# Mutations in a minibinder against a Motilimonas YdcF family protein

The site on this YdcF family protein from Motilimonas posed a problem of mixed chemistry. Hydrophobic side chains lay among acids, bases and loop backbone, so a binder had to cover the greasy surface without stranding polar groups away from water.

Target sequence: MTQTVDQHGQILWDFLSEESELKPASCIIVMGSIDTRTAERAAQCMLSGLAPVVVFSGNCGRNTEGLFQQTEAELFAEKAVSLGVDPSQVLIEPKATNTGENVKFAMALLAEKGIAVDSVILVHKNFATKRAYATFKQHFDGIEVMVTGPSLTYQTYPNAIISRELFLHTLVGDMQRMKLYPELGHQMALEIPSNAWQSYLALRDLGYTEQIVN

Starting binder, 69 residues: SVSERALAEFLRRLKEKYGVYPDLSEDGPGSSDPDLEADIRAFLASEEYKTMDPDMQSLAQRVFLRLLR

A model of the two together, with the target as the first chain:
């Protein structure tokens, strides 16, 4: 019996998604995304008292001719403040363009501010949380790492803007990085179950390749 | 919502015309195509965008930032 596209997508979602039991941490670090549901989750964590400080990390990108007034991190921080997060608890890291830079630049900013970090909560889109964990562990030792994403499922993640097609392309790309990025030294290597890899190959062969890195 | 449909339709047209996707991945590609940039500038100047609620305007900006990487 041949598995469906959604059966493969669900397998990738389940493997790529990690959710920790959260407890108070030194800081929250929020990875960049187009999806404000990540910023909403970060706000929930701050309002629950899970950390004294939150770093929003995410690029200004290539800004052509003043087209954009704010970075991704600034837009997310603005959303979190609108939900009740105290602006004095918010730090902006506006330069990172990938998960490794999110982690490294956020940690550098915290060090510059004199904030000691014994533990961290990483907030990201659901199916990037395992990669966020692996990326942090590659670059920092001796720090307890927890990860969380919005309260979403494979079925509820797509919406009017994040189409099912875009979502599937991104799952395939993130799955490729689980294999590729440890080899490049970007992530800690994690075991990849054969069924997850086979689902990646199946979706790749069906043309879900727009986010694959060469 | 009306705002969601408008943005979704614009993004659909960009995908059709340029083959571009909003980038959910941190290291996905962007485009320096001046025609893509011009279409985005026209949308940001349009009444359709200007009447969007602030949350939807913010989402549109984040998507466009990633498309123009």
């Amino acid at each position: 019996m041949t598995q469906t596209v959604d059966q493969h997508g669900q397998i990738l979602w389940d493997f790529l998604s990690e959710e920790s039991e959260l407890k108070p941490a030194s800081c929250i670090i929020v990875m960049g995304s187009i999806d404000t549901r990540t910023a909403e989750r970060a706000a929930q964590c701050m309002l629950s008292g899970l950390a004294p400080v939150v770093v929003f990390s995410g690029n200004c990108g290539r800004n052509t001719e003043g087209l954009f007034q704010q970075t991704e991190a600034e837009l997310f921080a603005e959303k979190a403040v609108s939900l009740g997060v105290d602006p004095s608890q918010v730090l902006i890291e506006p330069k990172a363009t990938n998960t490794g830079e999110n982690v490294k630049f956020a940690m550098a900013l915290l060090a510059e501010k004199g904030i000691a970090v014994d533990s961290v909560i990483l907030v990201h889109k659901n199916f990037a949380t395992k990669r966020a964990y692996a990326t942090f562990k590659q670059h920092f030792d001796g720090i307890e790492v927890m990860v969380t994403g919005p309260s979403l499922t494979y079925q509820t993640y797509p919406n009017a803007i994040i189409s099912r097609e875009l979502f599937l392309h991104t799952l395939v790309g993130d799955m490729q990085r689980m294999k590729l990025y440890p080899e490049l030294g970007h992530q800690m290597a994690l075991e990849i179950p054969s069924n997850a890899w086979q689902s990646y190959l199946a979706l790749r062969d069906l043309g879900y390749t727009e986010q694959i890195v060469n | 919502s009306v705002s969601e449909r408008a943005l979704a339709e614009f993004l659909r047209r960009l995908k059709e015309k340029y083959g571009v996707y909003p980038d959910l991945s941190e290291d996905g590609p962007g485009s320096s195509d001046p025609d893509l940039e011009a279409d985005i500038r026209a949308f940001l100047a349009s009444e359709e965008y200007k009447t969007m609620d602030p949350d939807m305007q913010s989402l549109a900006q984040r998507v466009f930032l990633r498309l123009l990487r």

All structures and effects on binding came from computed models of the complex, and none was measured. Each mutant was made from the best design so far, called the parent.

Mutant 1. L11F enlarged a leucine in the binder's first helix that only grazed target Ile161. The predicted outcome was no change in affinity, and the parent stayed. The phenylalanine found no steady partner, so its extra surface probably went unused.

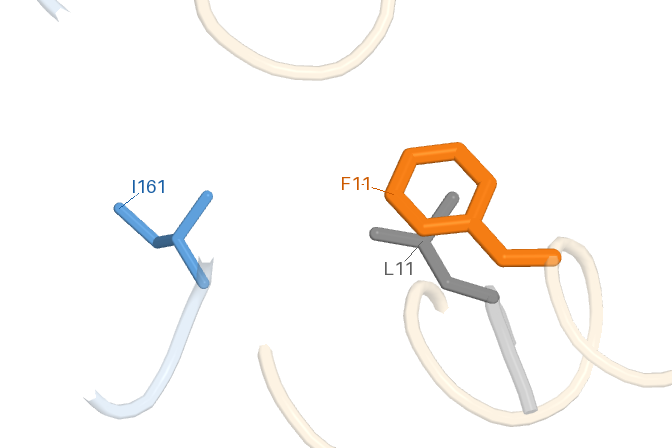
L11F beside target Ile161, with the old side chain in gray, the new one in orange and the target in blue. In every panel, a dashed line is a polar contact in that particular model; some don't hold up in repeat predictions, and the text doesn't count them.

Mutant 2. G19R and E26S changed a loop glycine with no steady target contact and a glutamate that touched target Asn98 and Thr99, hydrogen-bonded to His124 and lay near the like-charged Glu72. With both, the binder was predicted to bind about as tightly, and neither was kept. The arginine brushed target Glu210, while the serine hydrogen-bonded to Thr99 and His124, perhaps an even exchange of polar contacts.

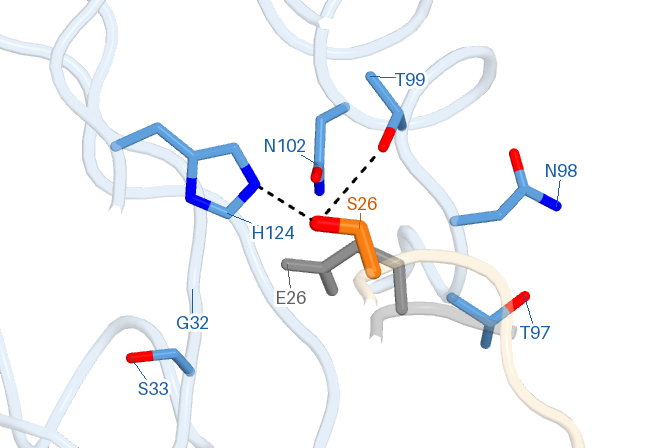
E26S with target Asn98, Thr99 and His124.

Mutant 3. S31W replaced a loop serine that had no lasting contact with the target. The mutation was affinity-neutral in the model and was dropped. The tryptophan only skimmed target Arg62, apparently finding nowhere to bury its ring.

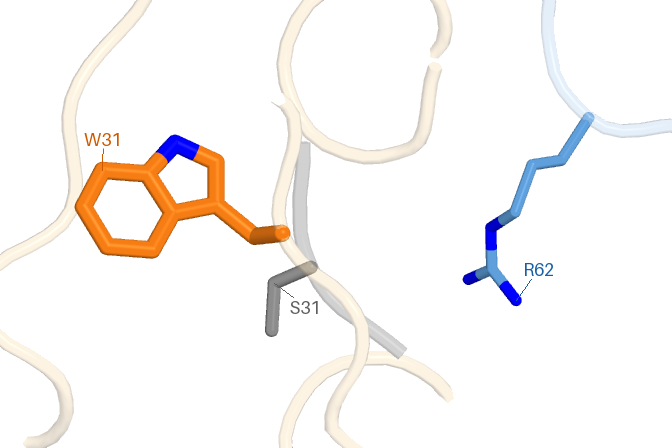
S31W beside target Arg62.

Mutant 4. L65M changed a helix 4 leucine resting against target Cys60 and Phe68. The prediction was a gain of affinity, and this mutant became the parent. Methionine kept both partners and added target Thr71 and Glu72. Its longer, unbranched chain probably followed this surface better than the forked end of leucine.

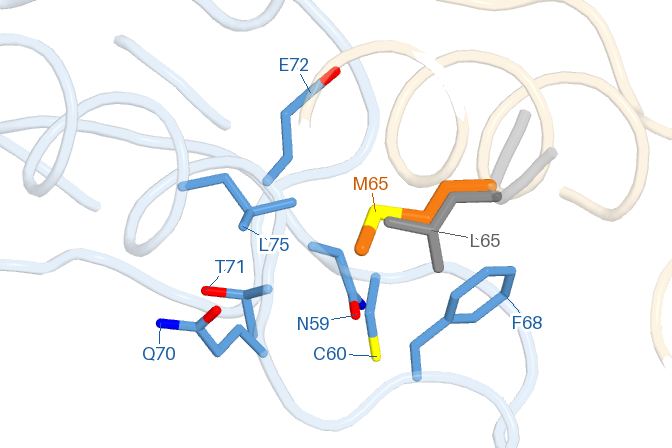
L65M among target Cys60, Phe68, Thr71 and Glu72.

Mutant 5. S25Q and S32K lengthened two loop serines, the first just reaching target Thr170, Arg177 and Gln211, the second just reaching Arg62. With these, the modelled binder held the target more tightly, and both were carried forward. The glutamine hydrogen-bonded to the backbone of target Thr170 and lay against Arg177 and Gln211. The lysine met target Arg62 despite their like charges. The glutamine's chemistry looked more favorable, but neither mutation was tested alone.

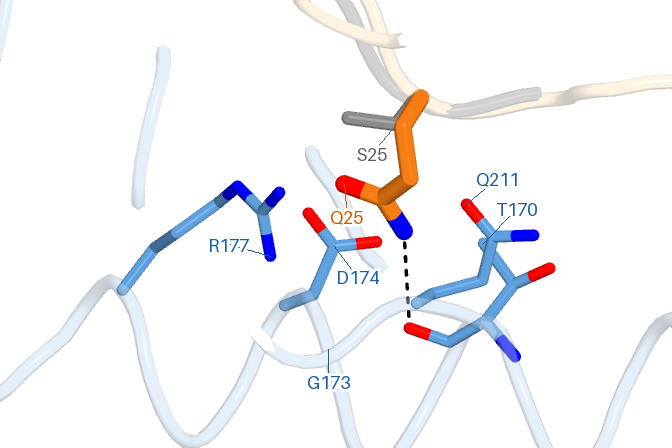
S25Q with target Thr170, Arg177 and Gln211.

Mutant 6. Q61K replaced a helix 4 glutamine that leaned on target Phe68. The change was computed to enhance affinity and entered the parent. The lysine lay against target Leu75, a contact suited to its hydrocarbon stem, and binder Arg69 regained target Thr97. These small shifts did not clearly explain the gain.

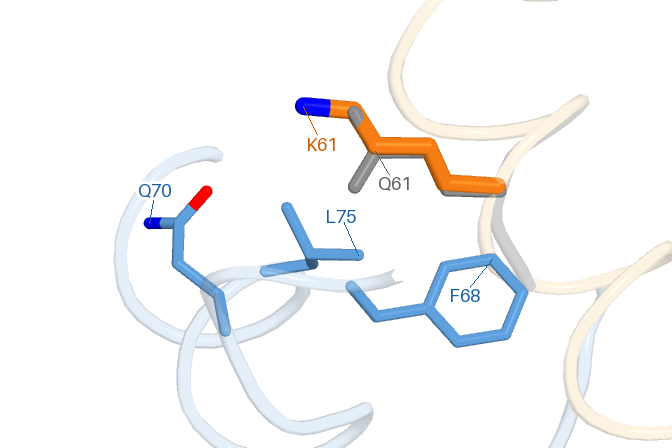
Q61K near target Phe68, Gln70 and Leu75.

Mutant 7. R62L and V63N changed neighbors in helix 4. The arginine had touched target Ile34, Glu72, Leu75 and Phe76 and hydrogen-bonded to Thr36 and the Ile34 backbone, while the valine had touched Ile34. The predicted outcome was a gain of affinity, and both were kept. The leucine covered the same largely hydrophobic patch and reached target Asp35, and the asparagine now bonded to the Ile34 backbone. The pair seemed to divide the arginine's work between a nonpolar and a polar side chain.

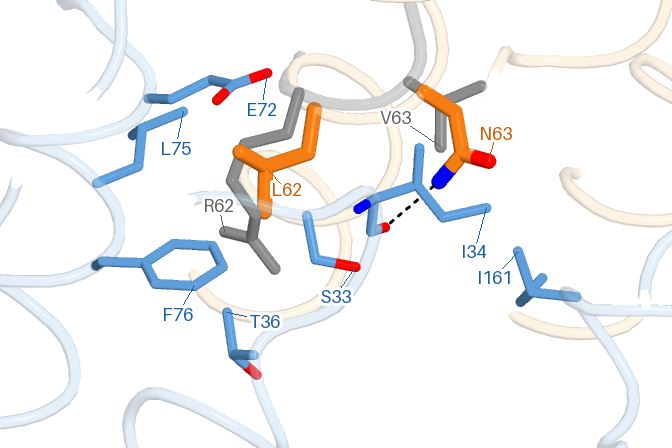
R62L and V63N with target Ile34, Thr36, Leu75 and Phe76.

Mutant 8. L62Q and M65Y altered that leucine and the methionine spanning target Cys60, Phe68, Thr71, Glu72 and Leu75. With the pair, the binder was expected to bind far less tightly, so the parent stood. The glutamine hydrogen-bonded to target Glu72 and the Ser33 backbone, and the tyrosine bonded to the Gln70 backbone but lost Leu75. Burying an amide among hydrophobic residues, fitting in a rigid ring, or both may have cost more than these bonds returned.

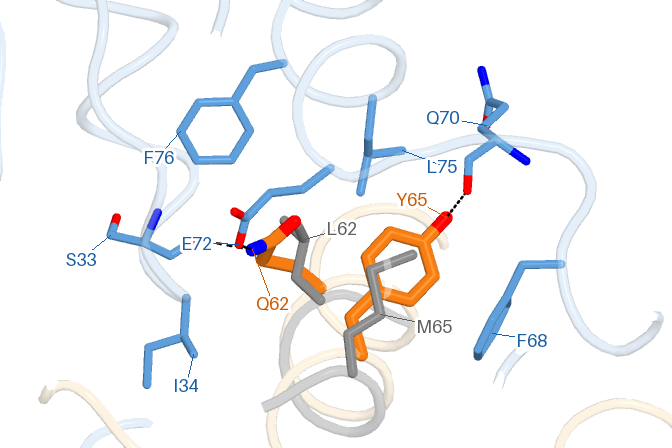
L62Q and M65Y with target Ser33, Phe68, Gln70, Glu72 and Leu75.

Mutant 9. L36V shortened a helix 2 residue with no steady target contact. It was predicted to be affinity-neutral and was not retained. Valine made no such contact either, which probably explained the indifference.

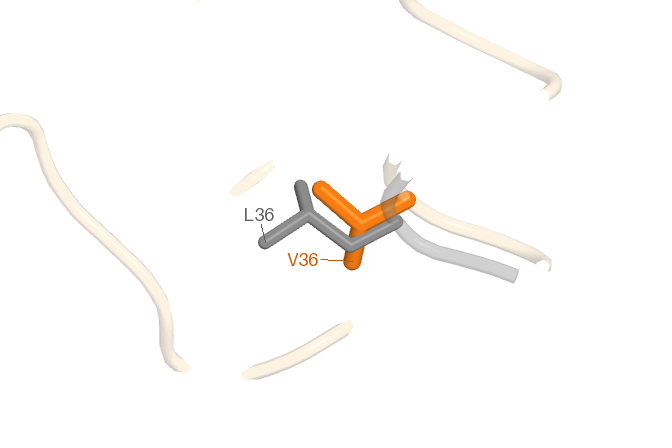
L36V, with no target residue close enough to draw.

Mutant 10. L24E and E26Q changed a loop leucine lying on target Ile34, Leu166 and Thr170 and the glutamate then hydrogen-bonded to Thr99. The computed outcome was no change in affinity, and the parent remained. The new glutamate formed a salt bridge with target Lys125 but left Ile34 and Leu166, while the glutamine bonded to Glu72. Polar gains may have offset lost hydrophobic contact.

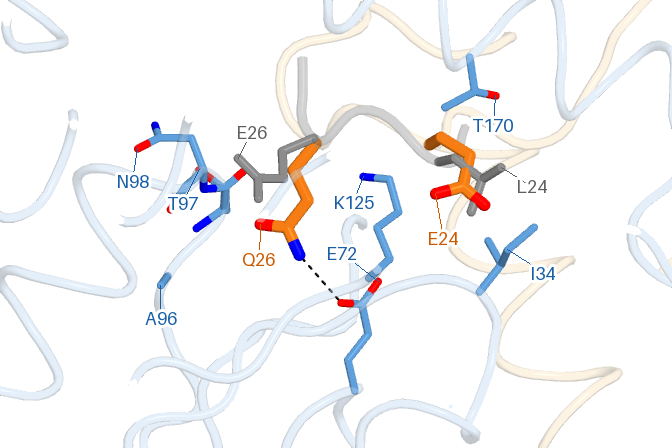
L24E and E26Q with target Ile34, Glu72, Thr97, Lys125 and Thr170.

Mutant 11. Y21E replaced a loop tyrosine set against target Leu166, His169 and Glu210. With it, the modelled binder bound about as tightly, and the parent was unchanged. The glutamate kept target Leu166, lost His169 and sat near the like-charged Glu210, suggesting that the ring had contributed little.

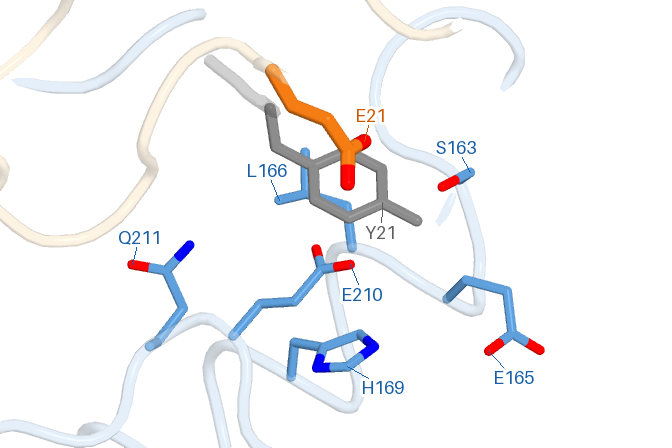
Y21E near target Leu166, His169 and Glu210.

Mutant 12. L11Y and L24F put rings in place of the leucine grazing target Ile161 and the one on Ile34, Leu166 and Thr170. The pair reduced predicted affinity and was discarded. The tyrosine settled on target Ile161 and the phenylalanine added Ile162, but binder Glu37 and Arg41 lost target Thr64, and binder Met65 lost target Thr71. The added bulk may have shifted the binder away from these other contacts.

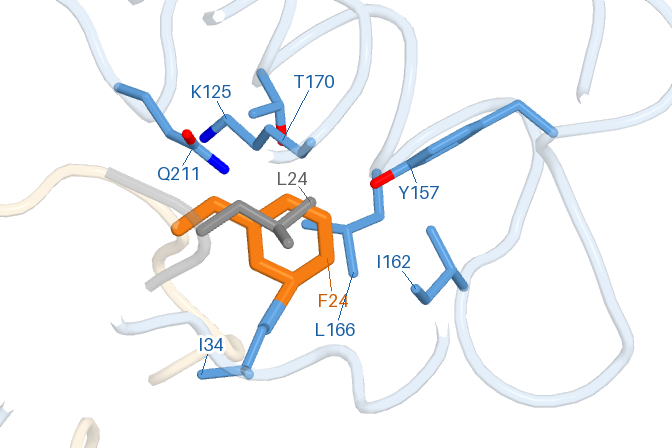
L24F among target Ile34, Ile162, Leu166 and Thr170.

Mutant 13. Y21E and E26D replaced the tyrosine on target Leu166, His169 and Glu210 and shortened the glutamate on Asn98 and Thr99. The predicted outcome was a gain of affinity, and both joined the parent. Binder Glu21 behaved as before, while the aspartate hydrogen-bonded to target His124 and formed a salt bridge with Lys125. Binder Leu24 also reached target Phe127. Because Y21E alone had been neutral in the same parent, the gain probably came from the shorter acid fitting this polar recess better.

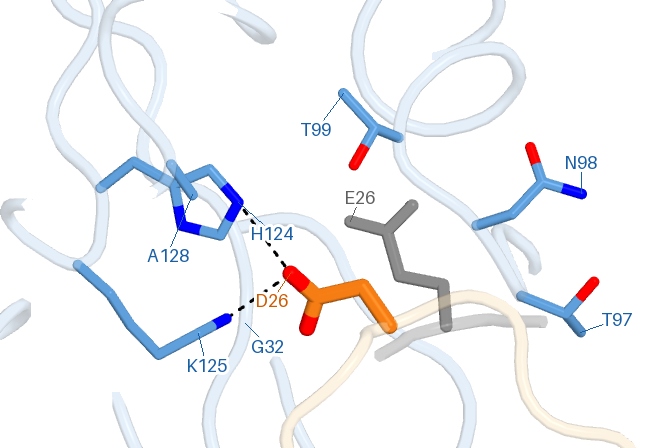
E26D with target Asn98, Thr99, His124 and Lys125.

Mutant 14. D26N and N63Y changed the aspartate paired with target His124 and Lys125 and the asparagine bonded to the Ile34 backbone. With these, the binder was predicted to bind less tightly, and neither was kept. Binder Asn26 turned to target Asn102 and the Gly32 backbone, and the tyrosine touched Ile34 and Ile161 without a hydrogen bond. Losing the salt bridge, the Ile34 backbone bond or both was the likely cost.

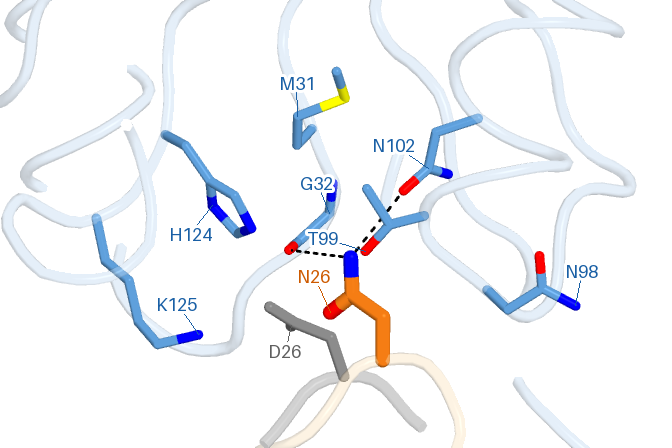
D26N with target Gly32, Asn102, His124 and Lys125.

Mutant 15. L62R restored the original arginine where leucine contacted target Ile34, Asp35, Glu72, Leu75 and Phe76. The reversion was affinity-reducing in the model, so leucine stayed. Arginine recovered its hydrogen bonds to target Thr36 and the Ile34 backbone, but these probably did not repay the partial burial of its charge. This single mutation supported a benefit from binder Leu62 itself.

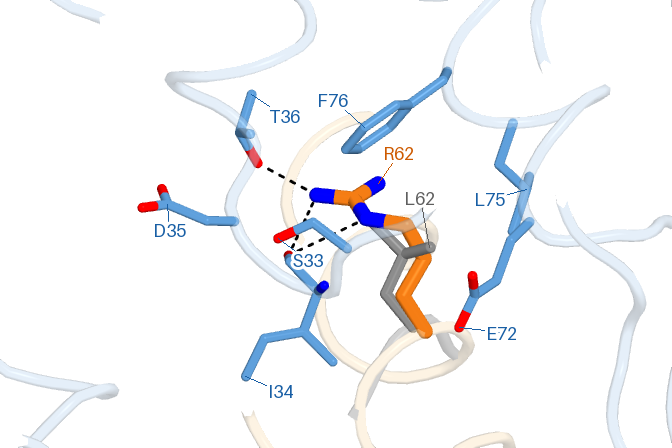
L62R among target Ile34, Thr36, Leu75 and Phe76.

Mutant 16. L59T and K61Q changed a helix 4 leucine on target Asp35 and Ile161 and the lysine that by then touched Phe68 and Leu75 and bonded to Gln70. The prediction was no change in affinity, and the parent stayed. The threonine made only glancing contacts, and the glutamine kept just target Phe68. The thinner contacts did not explain the tie, particularly given the earlier predicted gain from Q61K.

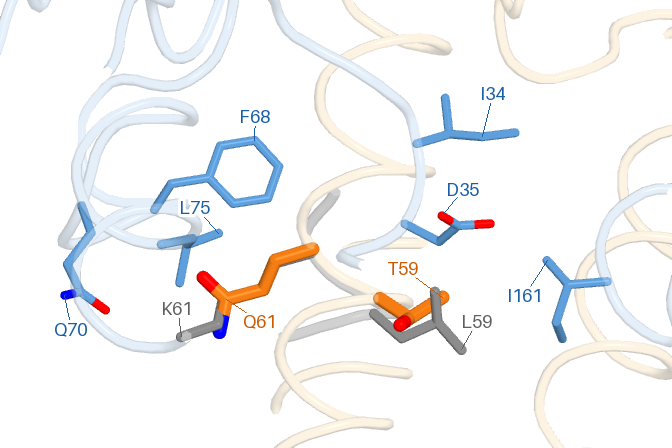
L59T and K61Q with target Asp35, Phe68, Gln70, Leu75 and Ile161.

Mutant 17. L59Y and L68W enlarged two helix 4 leucines, one on target Asp35 and Ile161 and the other on Phe68. With both, the modelled binder held the target far less tightly, and the mutant was dropped. The tyrosine added target Ile34 and a hydrogen bond to Asn159, while the tryptophan left Phe68 for Leu67 and Arg62, bonding to the latter's backbone. Leaving Phe68 or crowding the helix may have been responsible, though the two mutations were not separated.

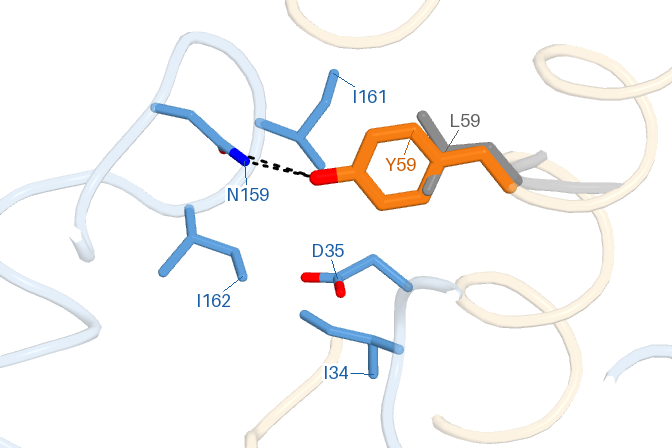
L59Y with target Ile34, Asp35, Asn159 and Ile161.

Mutant 18. P54R and S58I replaced a helix 4 proline with no steady partner and a serine that brushed target Leu75 and Glu78. The pair was computed to be affinity-neutral and was not adopted. The arginine bonded to target Gln70 and formed a salt bridge with Glu78, and the isoleucine rested on Leu75 and Glu78. These contacts may have been too exposed to water to add much.

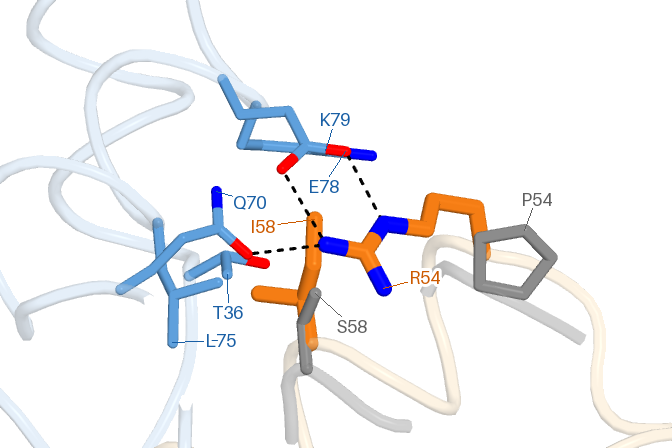
P54R and S58I with target Gln70, Leu75 and Glu78.

The best design was mutant 13, which carried Y21E, S25Q, E26D, S32K, Q61K, R62L, V63N and L65M. Its predicted binding was far better than that of the starting binder, and its interface was modelled with confidence.

Final binder: SVSERALAEFLRRLKEKYGVEPDLQDDGPGSKDPDLEADIRAFLASEEYKTMDPDMQSLAKLNFMRLLR

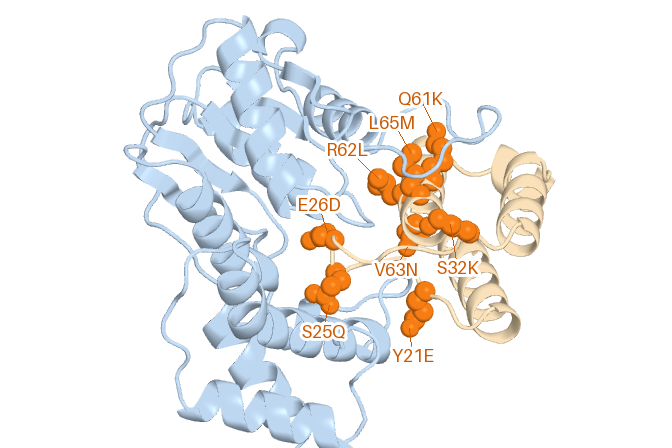
The whole final complex, with the target in pale blue, the binder in pale orange and side chains that differ from the start as orange spheres.

The predictions favored a helix 4 that met the target's hydrophobic residues with medium-sized aliphatic side chains. Binder Leu62 covered target Ile34, Leu75 and Phe76, and the flexible Met65 spanned target Cys60, Phe68 and Thr71. Binder Phe64 and Leu68 also lay on target Phe68, while the small amide of binder Asn63 satisfied the target's Ile34 backbone. Lysine at binder position 61 helped once but appeared dispensable alongside L59T.

In the binder's loop, the predictions favored a short acid at position 26, facing target His124 and Lys125. Beside it, binder Leu24 supplied hydrophobic contact, and the unmutated Asp27 paired with target Arg177. Binder Gln25, finally bonded to target Asp174, was favored together with binder Lys32.

The models argued against arginine at binder position 62 and, less directly, against glutamine there or removal of the charge at 26. Every mutant placing an aromatic ring at 24, 59, 63, 65 or 68 lost predicted affinity, although each carried two mutations. Mutations at 11, 19, 31, 36, 54 and 58 brought no predicted gain, and extra hydrogen bonds were by themselves a poor guide to improvement.